# Fitting a nanobody to a TubC docking domain

Let's begin with the starting design, a 125-residue nanobody that sat across a loop and a helical patch of its target, a TubC N-terminal docking domain-containing protein from Aquabacterium sp.

Target: MDDFFALPAFKPQDALVNLRRQLRELKLTERAGGELVRFELAGDTVVELKAEADAIAARIARRPARTPEWDSRRIASSADLRAFADDAKKRVSRWAEDRD

Starting design: QVQLVESGGGSVQAGGSLRLSCAASGRTSGLLFMAWFRQAPGKERENVAVIQLALDSTYYAESVKGRFTISRDNAKNTVYLQMNSLKPEDTAVYYCAATDEEPTERIGRKDMVYWGQGTQVTVSS

Predicted structure:
Amino acid sequence: MDDFFALPAFKPQDALVNLRRQLRELKLTERAGGELVRFELAGDTVVELKAEADAIAARIARRPARTPEWDSRRIASSADLRAFADDAKKRVSRWAEDRD
Amino acid sequence: QVQLVESGGGSVQAGGSLRLSCAASGRTSGLLFMAWFRQAPGKERENVAVIQLALDSTYYAESVKGRFTISRDNAKNTVYLQMNSLKPEDTAVYYCAATDEEPTERIGRKDMVYWGQGTQVTVSS
């Protein structure tokens, strides 16, 4: 008997579905159009995601703004996905403390 | 370093249920997988269930599919094993395990870096 489970290769499309669900749980508003997925906080885009052949190209705002400064990320593994999701949770929590 | 502490073991009659908990502490932010293993007397330690923390993907041994559920609580870095419809064959010491190292093709006992002390589950007829 095998003493392990086989793991599928990283599939950006599957990871994107999971990440979108996590971001919606942070009370961000999803706006999807074509291949680009945007998440808004109070009308400002704070996360942008695009599935590519072998990764998710992501960027996240340093602060909510109409034209924010962006931090870019490449999500190509489960470790990258967890790190991005955790970072998003921390930022959103911080931004909520900075607002009414 | 990561420490894993299991709880929730005990004795139950066949057909009963138990819920195991595994609390992770220390440098837990890098954990990628958490798992439950078990070891019955005279047998090798075997994989029971695995959860991939980033994707919430779950994997189960055939002997427990449909009866056991692995889940987690992000806020507490805690993983659970809900064990329903327990059988005497489920009697074993149950171990929590985890890794912060990215596997590529498979996940099993040899990929686990951190281990708990184990908790006894005894299922009587």

Numbering runs sequentially along each chain, with no antibody scheme. The binder's CDR3 lay alongside the target's N-terminal loop, pairing backbone to backbone with F5 and L7. On the helices, CDR1 met target A79 and R82, while CDR2 reached target A15, N18, S78, L81 and R82.

Every structure and binding outcome here was computed, not measured. Each trial edited the best binder so far, which we'll call the baseline.

## Trial 1: Q52->L + E102->L

In CDR2, Q52 rested against target S78. In CDR3, E102 hydrogen-bonded to S78 and the backbone of target A79. In predicted binding, swapping both for leucine was a step backward from the baseline. No reliable pose emerged. Leucine side chains cannot hydrogen-bond, so they may have suited this polar spot poorly, though neither edit was isolated.

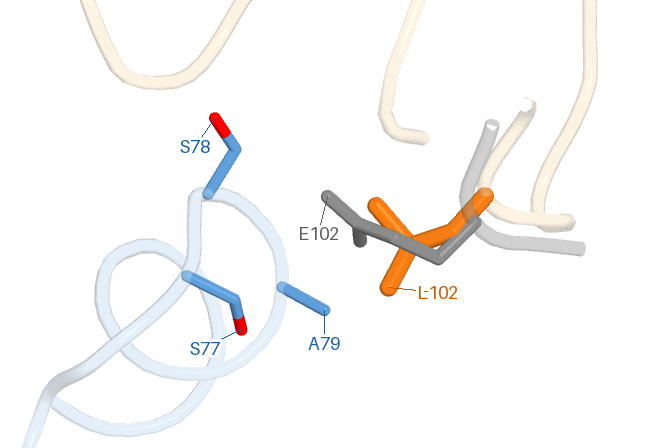
E102->L near target S77, S78 and A79, with the old side chain gray, the new one orange and target residues blue. The close-ups each come from a single predicted structure, whose polar contacts are dashed; the text goes by what most predictions agree on, which may be fewer bonds.

## Trial 2: R106->L

R106, in CDR3, lay against target F4. With leucine there, the modelled interaction suffered, and the binder could not be placed with confidence. A greasy side chain was apparently not enough for this aromatic neighbor; arginine's reach or polar tip may have mattered.

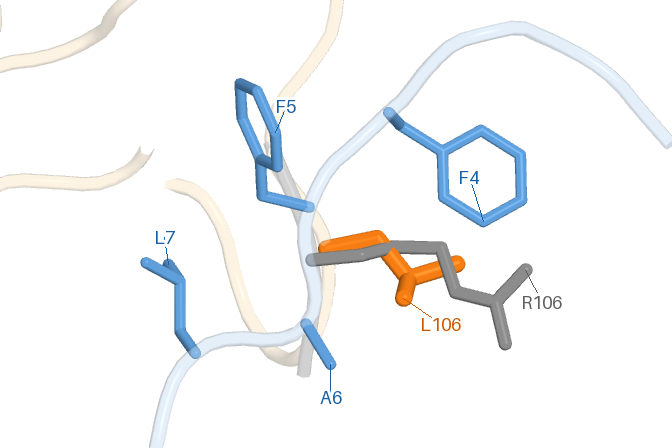
R106->L beside target F4, F5, A6 and L7.

## Trial 3: G30->S + A54->Y

G30, in CDR1, had no lasting contact, while A54, in CDR2, touched target S78, L81 and R82. Together, the edits favored predicted binding and entered the baseline.

The backbone of S30 now hydrogen-bonded to R82, as binder L31's had before. Y54 packed against L81 and R82, its backbone bonding to target N18. Binder E102 traded its hydrogen bond to S78 for packing. The larger ring plausibly covered the helix better, but the credit belongs to the pair.

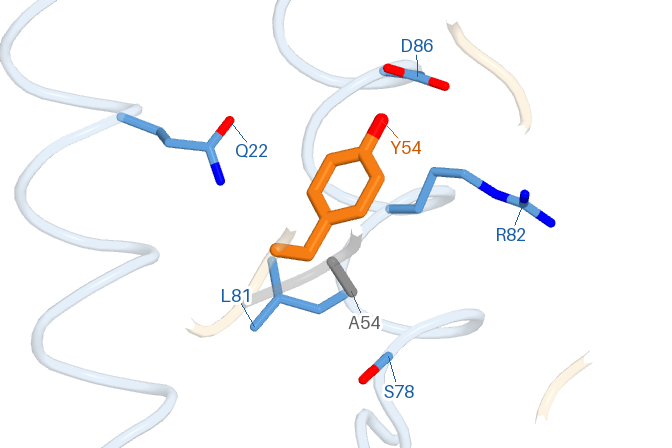
A54->Y among target Q22, S78, L81, R82 and D86.

## Trial 4: L32->F + Y59->F

L32, in CDR1, sat against target S78, A79 and R82, and Y59, in CDR2, against target F5, L7 and P8. Given phenylalanine at both, the binder was expected to bind worse. Both rings kept those partners, and binder E102 gained a hydrogen bond to S78, so the contacts did not explain the decline.

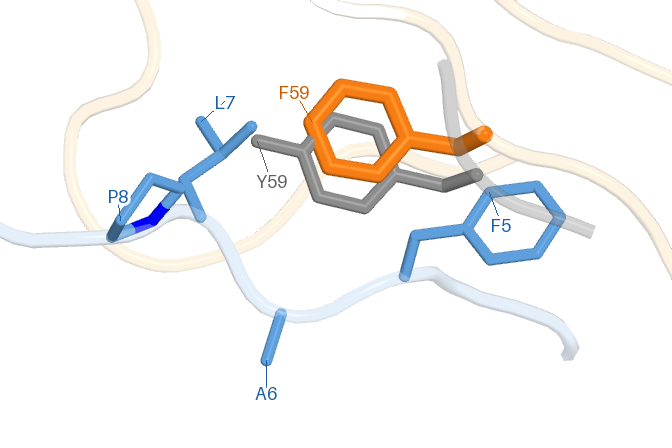
Y59->F against target F5, A6, L7 and P8.

## Trial 5: L32->M + Y54->N

Here L32, still against target S78, A79 and R82, changed along with Y54, which covered target L81 and R82 and bonded through its backbone to N18. Per the model, affinity probably fell sharply. No dependable pose remained. Small, polar asparagine may have left the helix uncovered, although the more flexible methionine could also have contributed.

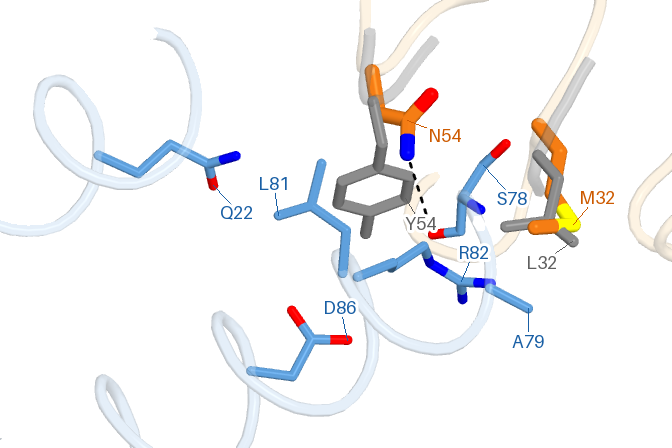
Y54->N + L32->M near target Q22, S78, A79, L81 and R82.

## Trial 6: Y59->S + R106->I

Both old residues faced the target's loop, Y59 at F5, L7 and P8, and R106 at F4. This mutant was predicted to bind less avidly than the baseline.

S59 kept F5 and hydrogen-bonded to the backbone of target A6, but let go of L7 and P8. I106 touched F4 and F5. Elsewhere, binder N47 gained target D3, while binder D56 lost its salt bridge to target R21. The new contacts apparently could not repay the losses.

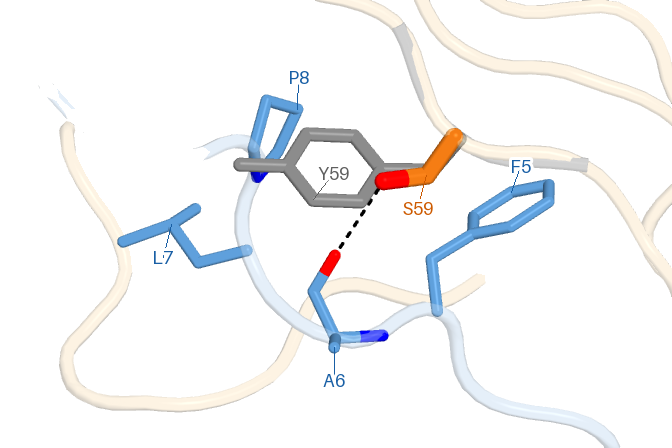
Y59->S near target F5, A6, L7 and P8, with the old binder laid onto the new pose.

## Trial 7: Y54->F + E105->T

Y54 met target N18, L81 and R82, while E105, in CDR3, paired its backbone with that of target L7. In computed binding, the combination was a setback. Both replacements kept those contacts, though binder E102 lost a hydrogen bond to the backbone of target S78. This trial alone could not tell us which edit was responsible.

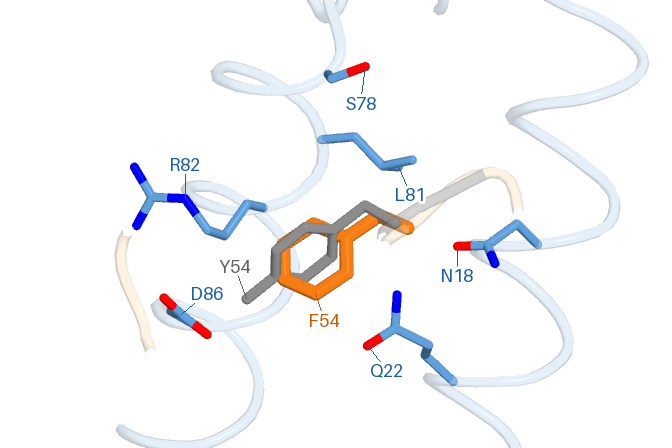
Y54->F among target N18, Q22, S78, L81 and R82.

## Trial 8: R106->Y

We return to R106 and its contact with target F4. With tyrosine, the predicted interaction was essentially unaffected, and the baseline kept arginine. Y106 lay against F4 and also target A6. Like arginine, and unlike leucine, tyrosine offers a long reach, a flat surface and a polar end, which may explain why it was tolerated.

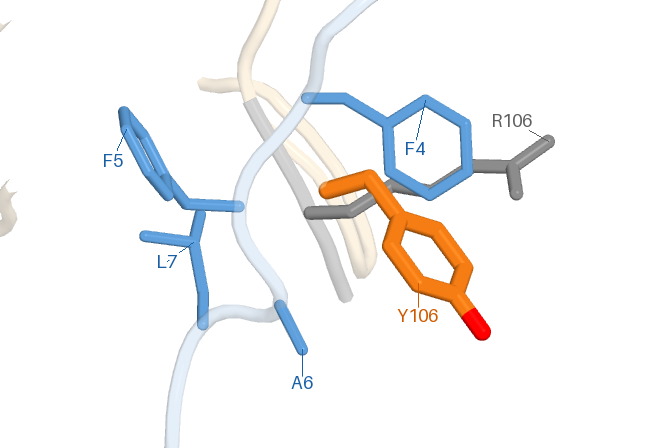
R106->Y beside target F4, F5, A6 and L7.

## Trial 9: E105->F + I107->V

These CDR3 residues paired with the target's backbone, E105 at L7 and I107 at F5, and I107 also leaned on L7. The edits had a roughly neutral influence on modelled binding and were not kept. All those contacts survived. Backbone hydrogen bonds need no particular side chain, and valine retains isoleucine's branched, greasy character, which probably explains the tolerance.

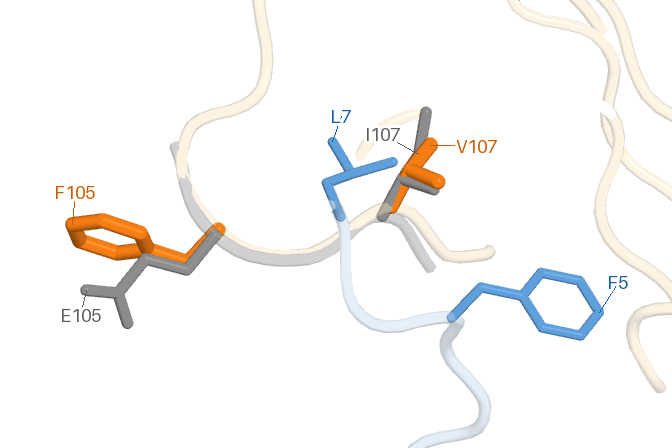
I107->V + E105->F alongside target F5 and L7.

## Trial 10: V50->M + E105->T

V50, in CDR2, touched target F5, and E105 had its backbone pairing with target L7. Given these edits, the binder was expected to bind better, and both joined the baseline.

M50 and T105 kept those partners, and framework residue N47 now packed against target D3 and hydrogen-bonded to its backbone. Methionine may have molded better to F5, and threonine suits an extended backbone, but neither was tested alone.

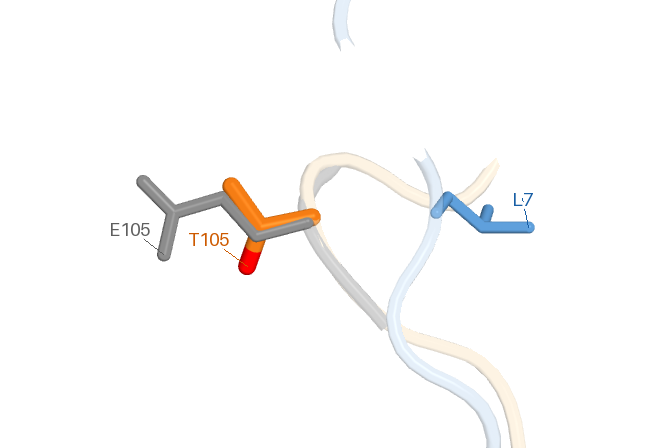
E105->T next to target L7.

## Trial 11: L32->S + E102->K

L32 rested on target S78, A79 and R82. E102 touched target S77 and S78 and hydrogen-bonded to the backbone of S78 and A79. The model indicated that these edits probably lowered affinity a great deal, and it found no convincing pose. Exposed backbone amides at the start of a helix welcome a carboxylate, so lysine was plausibly a poor match, while serine also removed packing surface.

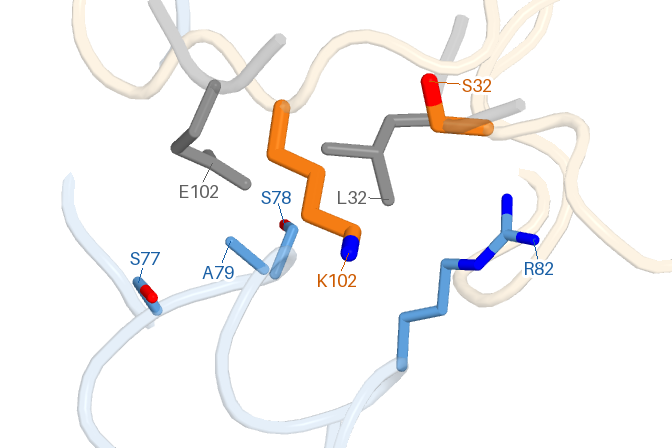
E102->K + L32->S near target S77, S78, A79 and R82.

## Trial 12: P103->A

P103, in CDR3, packed against target L7. The alanine mutant was predicted to bind more avidly and became the baseline. Yet A103 only grazed L7, so the contacts offered no explanation. Perhaps removing proline's rigid ring let CDR3 settle more comfortably.

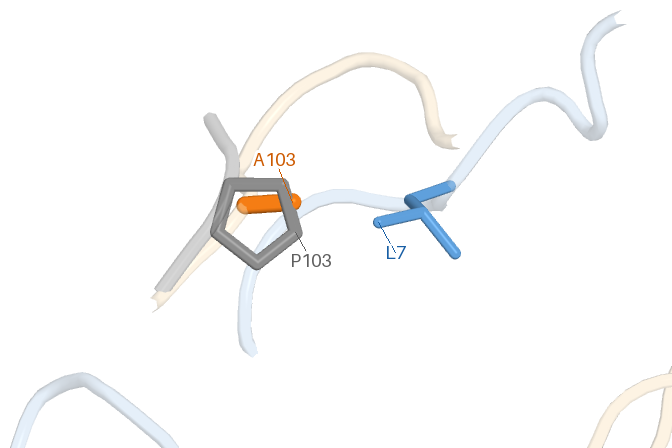
P103->A beside target L7.

## Trial 13: Y54->F

Y54 still covered target L81 and R82, its backbone bonded to N18, and this time it changed alone. In predicted binding, phenylalanine was a step down from the baseline. F54 kept those contacts and even added target Q22. Since only the hydroxyl was removed, it presumably helped in these polar surroundings, although no specific bond accounted for that.

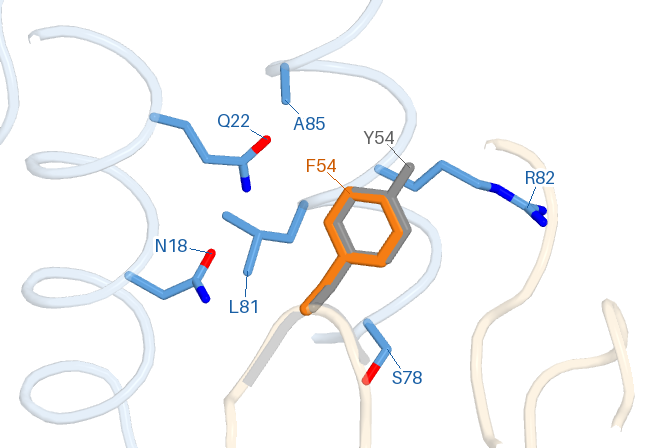
Y54->F among target N18, Q22, L81, R82 and A85.

## Trial 14: L55->D

L55, in CDR2, nestled against target A15. With aspartate, the modelled interaction suffered badly, leaving no trustworthy pose. The likely reason was that a charged group, costly to strip of water, had replaced a well-fitting hydrocarbon at a nonpolar spot.

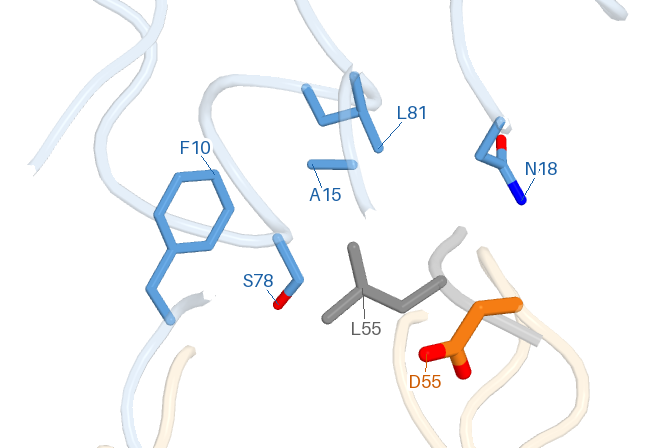
L55->D near target F10, A15, N18 and L81.

## Trial 15: F33->Y + Q52->L

F33, in CDR1, packed against target L7, while Q52 only brushed target L7 and S78. Together the edits disfavored predicted binding. L52 now rested on L7, but Y33 hardly reached L7 or S78, and binder E102 switched from packing against target S77 to hydrogen-bonding with it. Both trials containing Q52->L had lost ground, which hinted at a poor fit without isolating it.

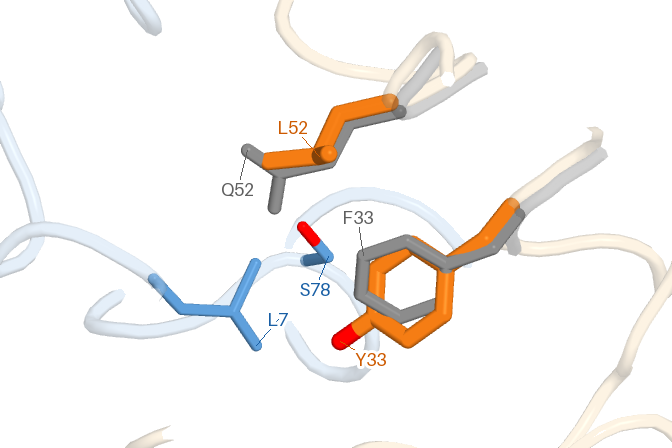
Q52->L + F33->Y near target L7 and S78.

## Trial 16: S29->W + F33->V

Both positions lay in CDR1, where S29 skimmed target R82 and F33 touched target L7. With these edits, the binder was expected to bind better, and both were carried forward.

W29 also merely skimmed R82, V33 had no lasting contact, and binder E102 stopped packing against target S77 and S78. The contacts did not explain the gain; a change in CDR1's own shape was one possibility.

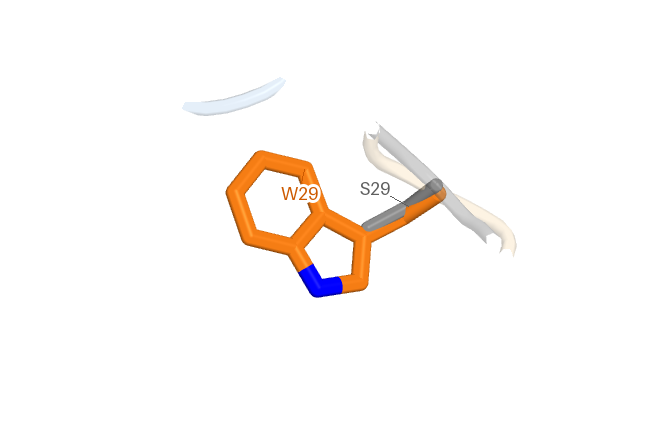
S29->W, with no target residue close enough to be drawn.

## Trial 17: K110->R

K110, in CDR3, made no consistent contact with the target. Per the model, arginine probably left affinity about where it was, so the baseline stood. R110 did pack against target D2 and form a salt bridge with it. So near the chain's end, that pairing may have been too exposed and mobile to add much.

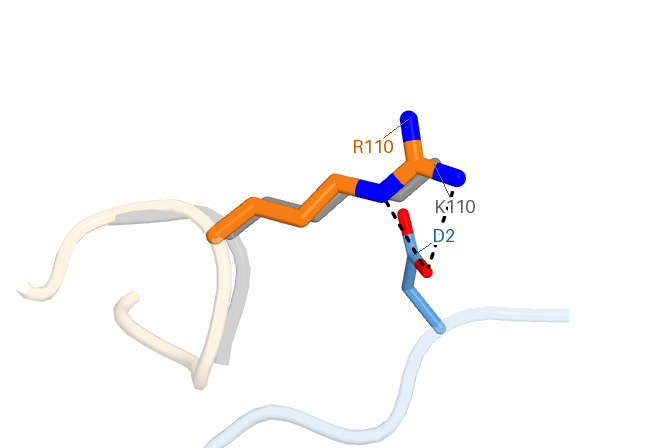
K110->R beside target D2.

## Trial 18: Y54->H + L55->G

In this baseline, Y54 lay against target Q22, L81 and R82, and L55 against target F10 and A15. The mutant was predicted to bind far less avidly, and no credible pose was found. A smaller, more polar ring beside a residue with no side chain probably stripped away much of CDR2's packing.

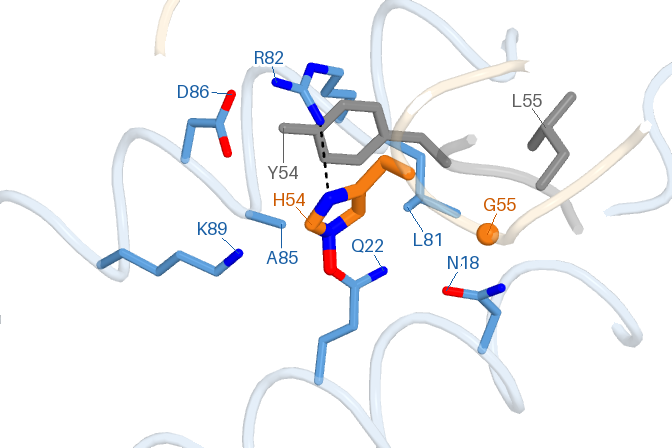
Y54->H + L55->G near target N18, Q22, L81 and R82.

## Trial 19: S30->K + L55->Y

S30 bonded through its backbone to target R82, and L55 touched target F10 and A15. In computed binding, this pair was a large step backward.

Both replacements kept those contacts, but binder Y54 lost target Q22, and binder D56 lost its hydrogen bond to target N18 and salt bridge to R21. Bulky tyrosine may have displaced its neighbors, while lysine brought positive charge near R82; either could have hurt.

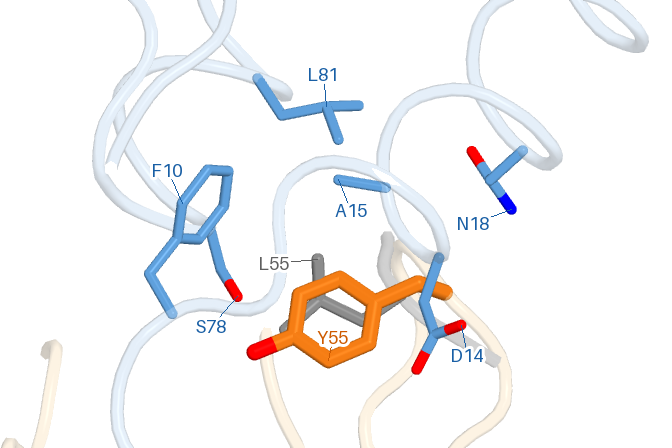
L55->Y among target F10, D14, A15, N18 and L81.

## The final design

The best design overall came from trial 16 and carried S29->W + G30->S + F33->V + V50->M + A54->Y + P103->A + E105->T. It was predicted to bind far better than the start, with a confidently modelled interface.

Final design: QVQLVESGGGSVQAGGSLRLSCAASGRTWSLLVMAWFRQAPGKERENVAMIQLYLDSTYYAESVKGRFTISRDNAKNTVYLQMNSLKPEDTAVYYCAATDEEATTRIGRKDMVYWGQGTQVTVSS

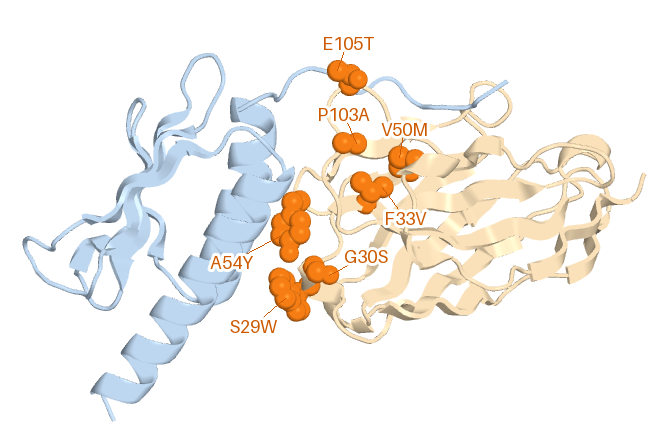
The whole final complex, with the target pale blue, the binder pale orange and side chains that differ from the start as orange spheres.

## What this target wants

On the target's helices, the predictions favored tyrosine at binder position 54, hydroxyl included, against Q22, L81 and R82. They favored leucine at 55, against target F10 and A15; designs with a charged, tiny or bulky replacement all fared far worse. Binder D56 supplied polar bonds to target N18 and R21. Leucine at 32 and glutamate at 102, both by target A79, looked worth keeping, though neither was edited alone.

Along the target's loop, the predictions favored backbone pairing from binder 105 and 107, with some freedom in those side chains. Around target F5, the preferred design had methionine at 50, tyrosine at 59 and N47 reaching to target D3. Against target F4, binder 106 accepted arginine or tyrosine but not leucine, and nearby, alanine at 103 beat proline.

Above all, the predictions argued against disturbing the fit at binder 54 and 55, removing the acid at 102, or assuming that an extra contact meant a better design.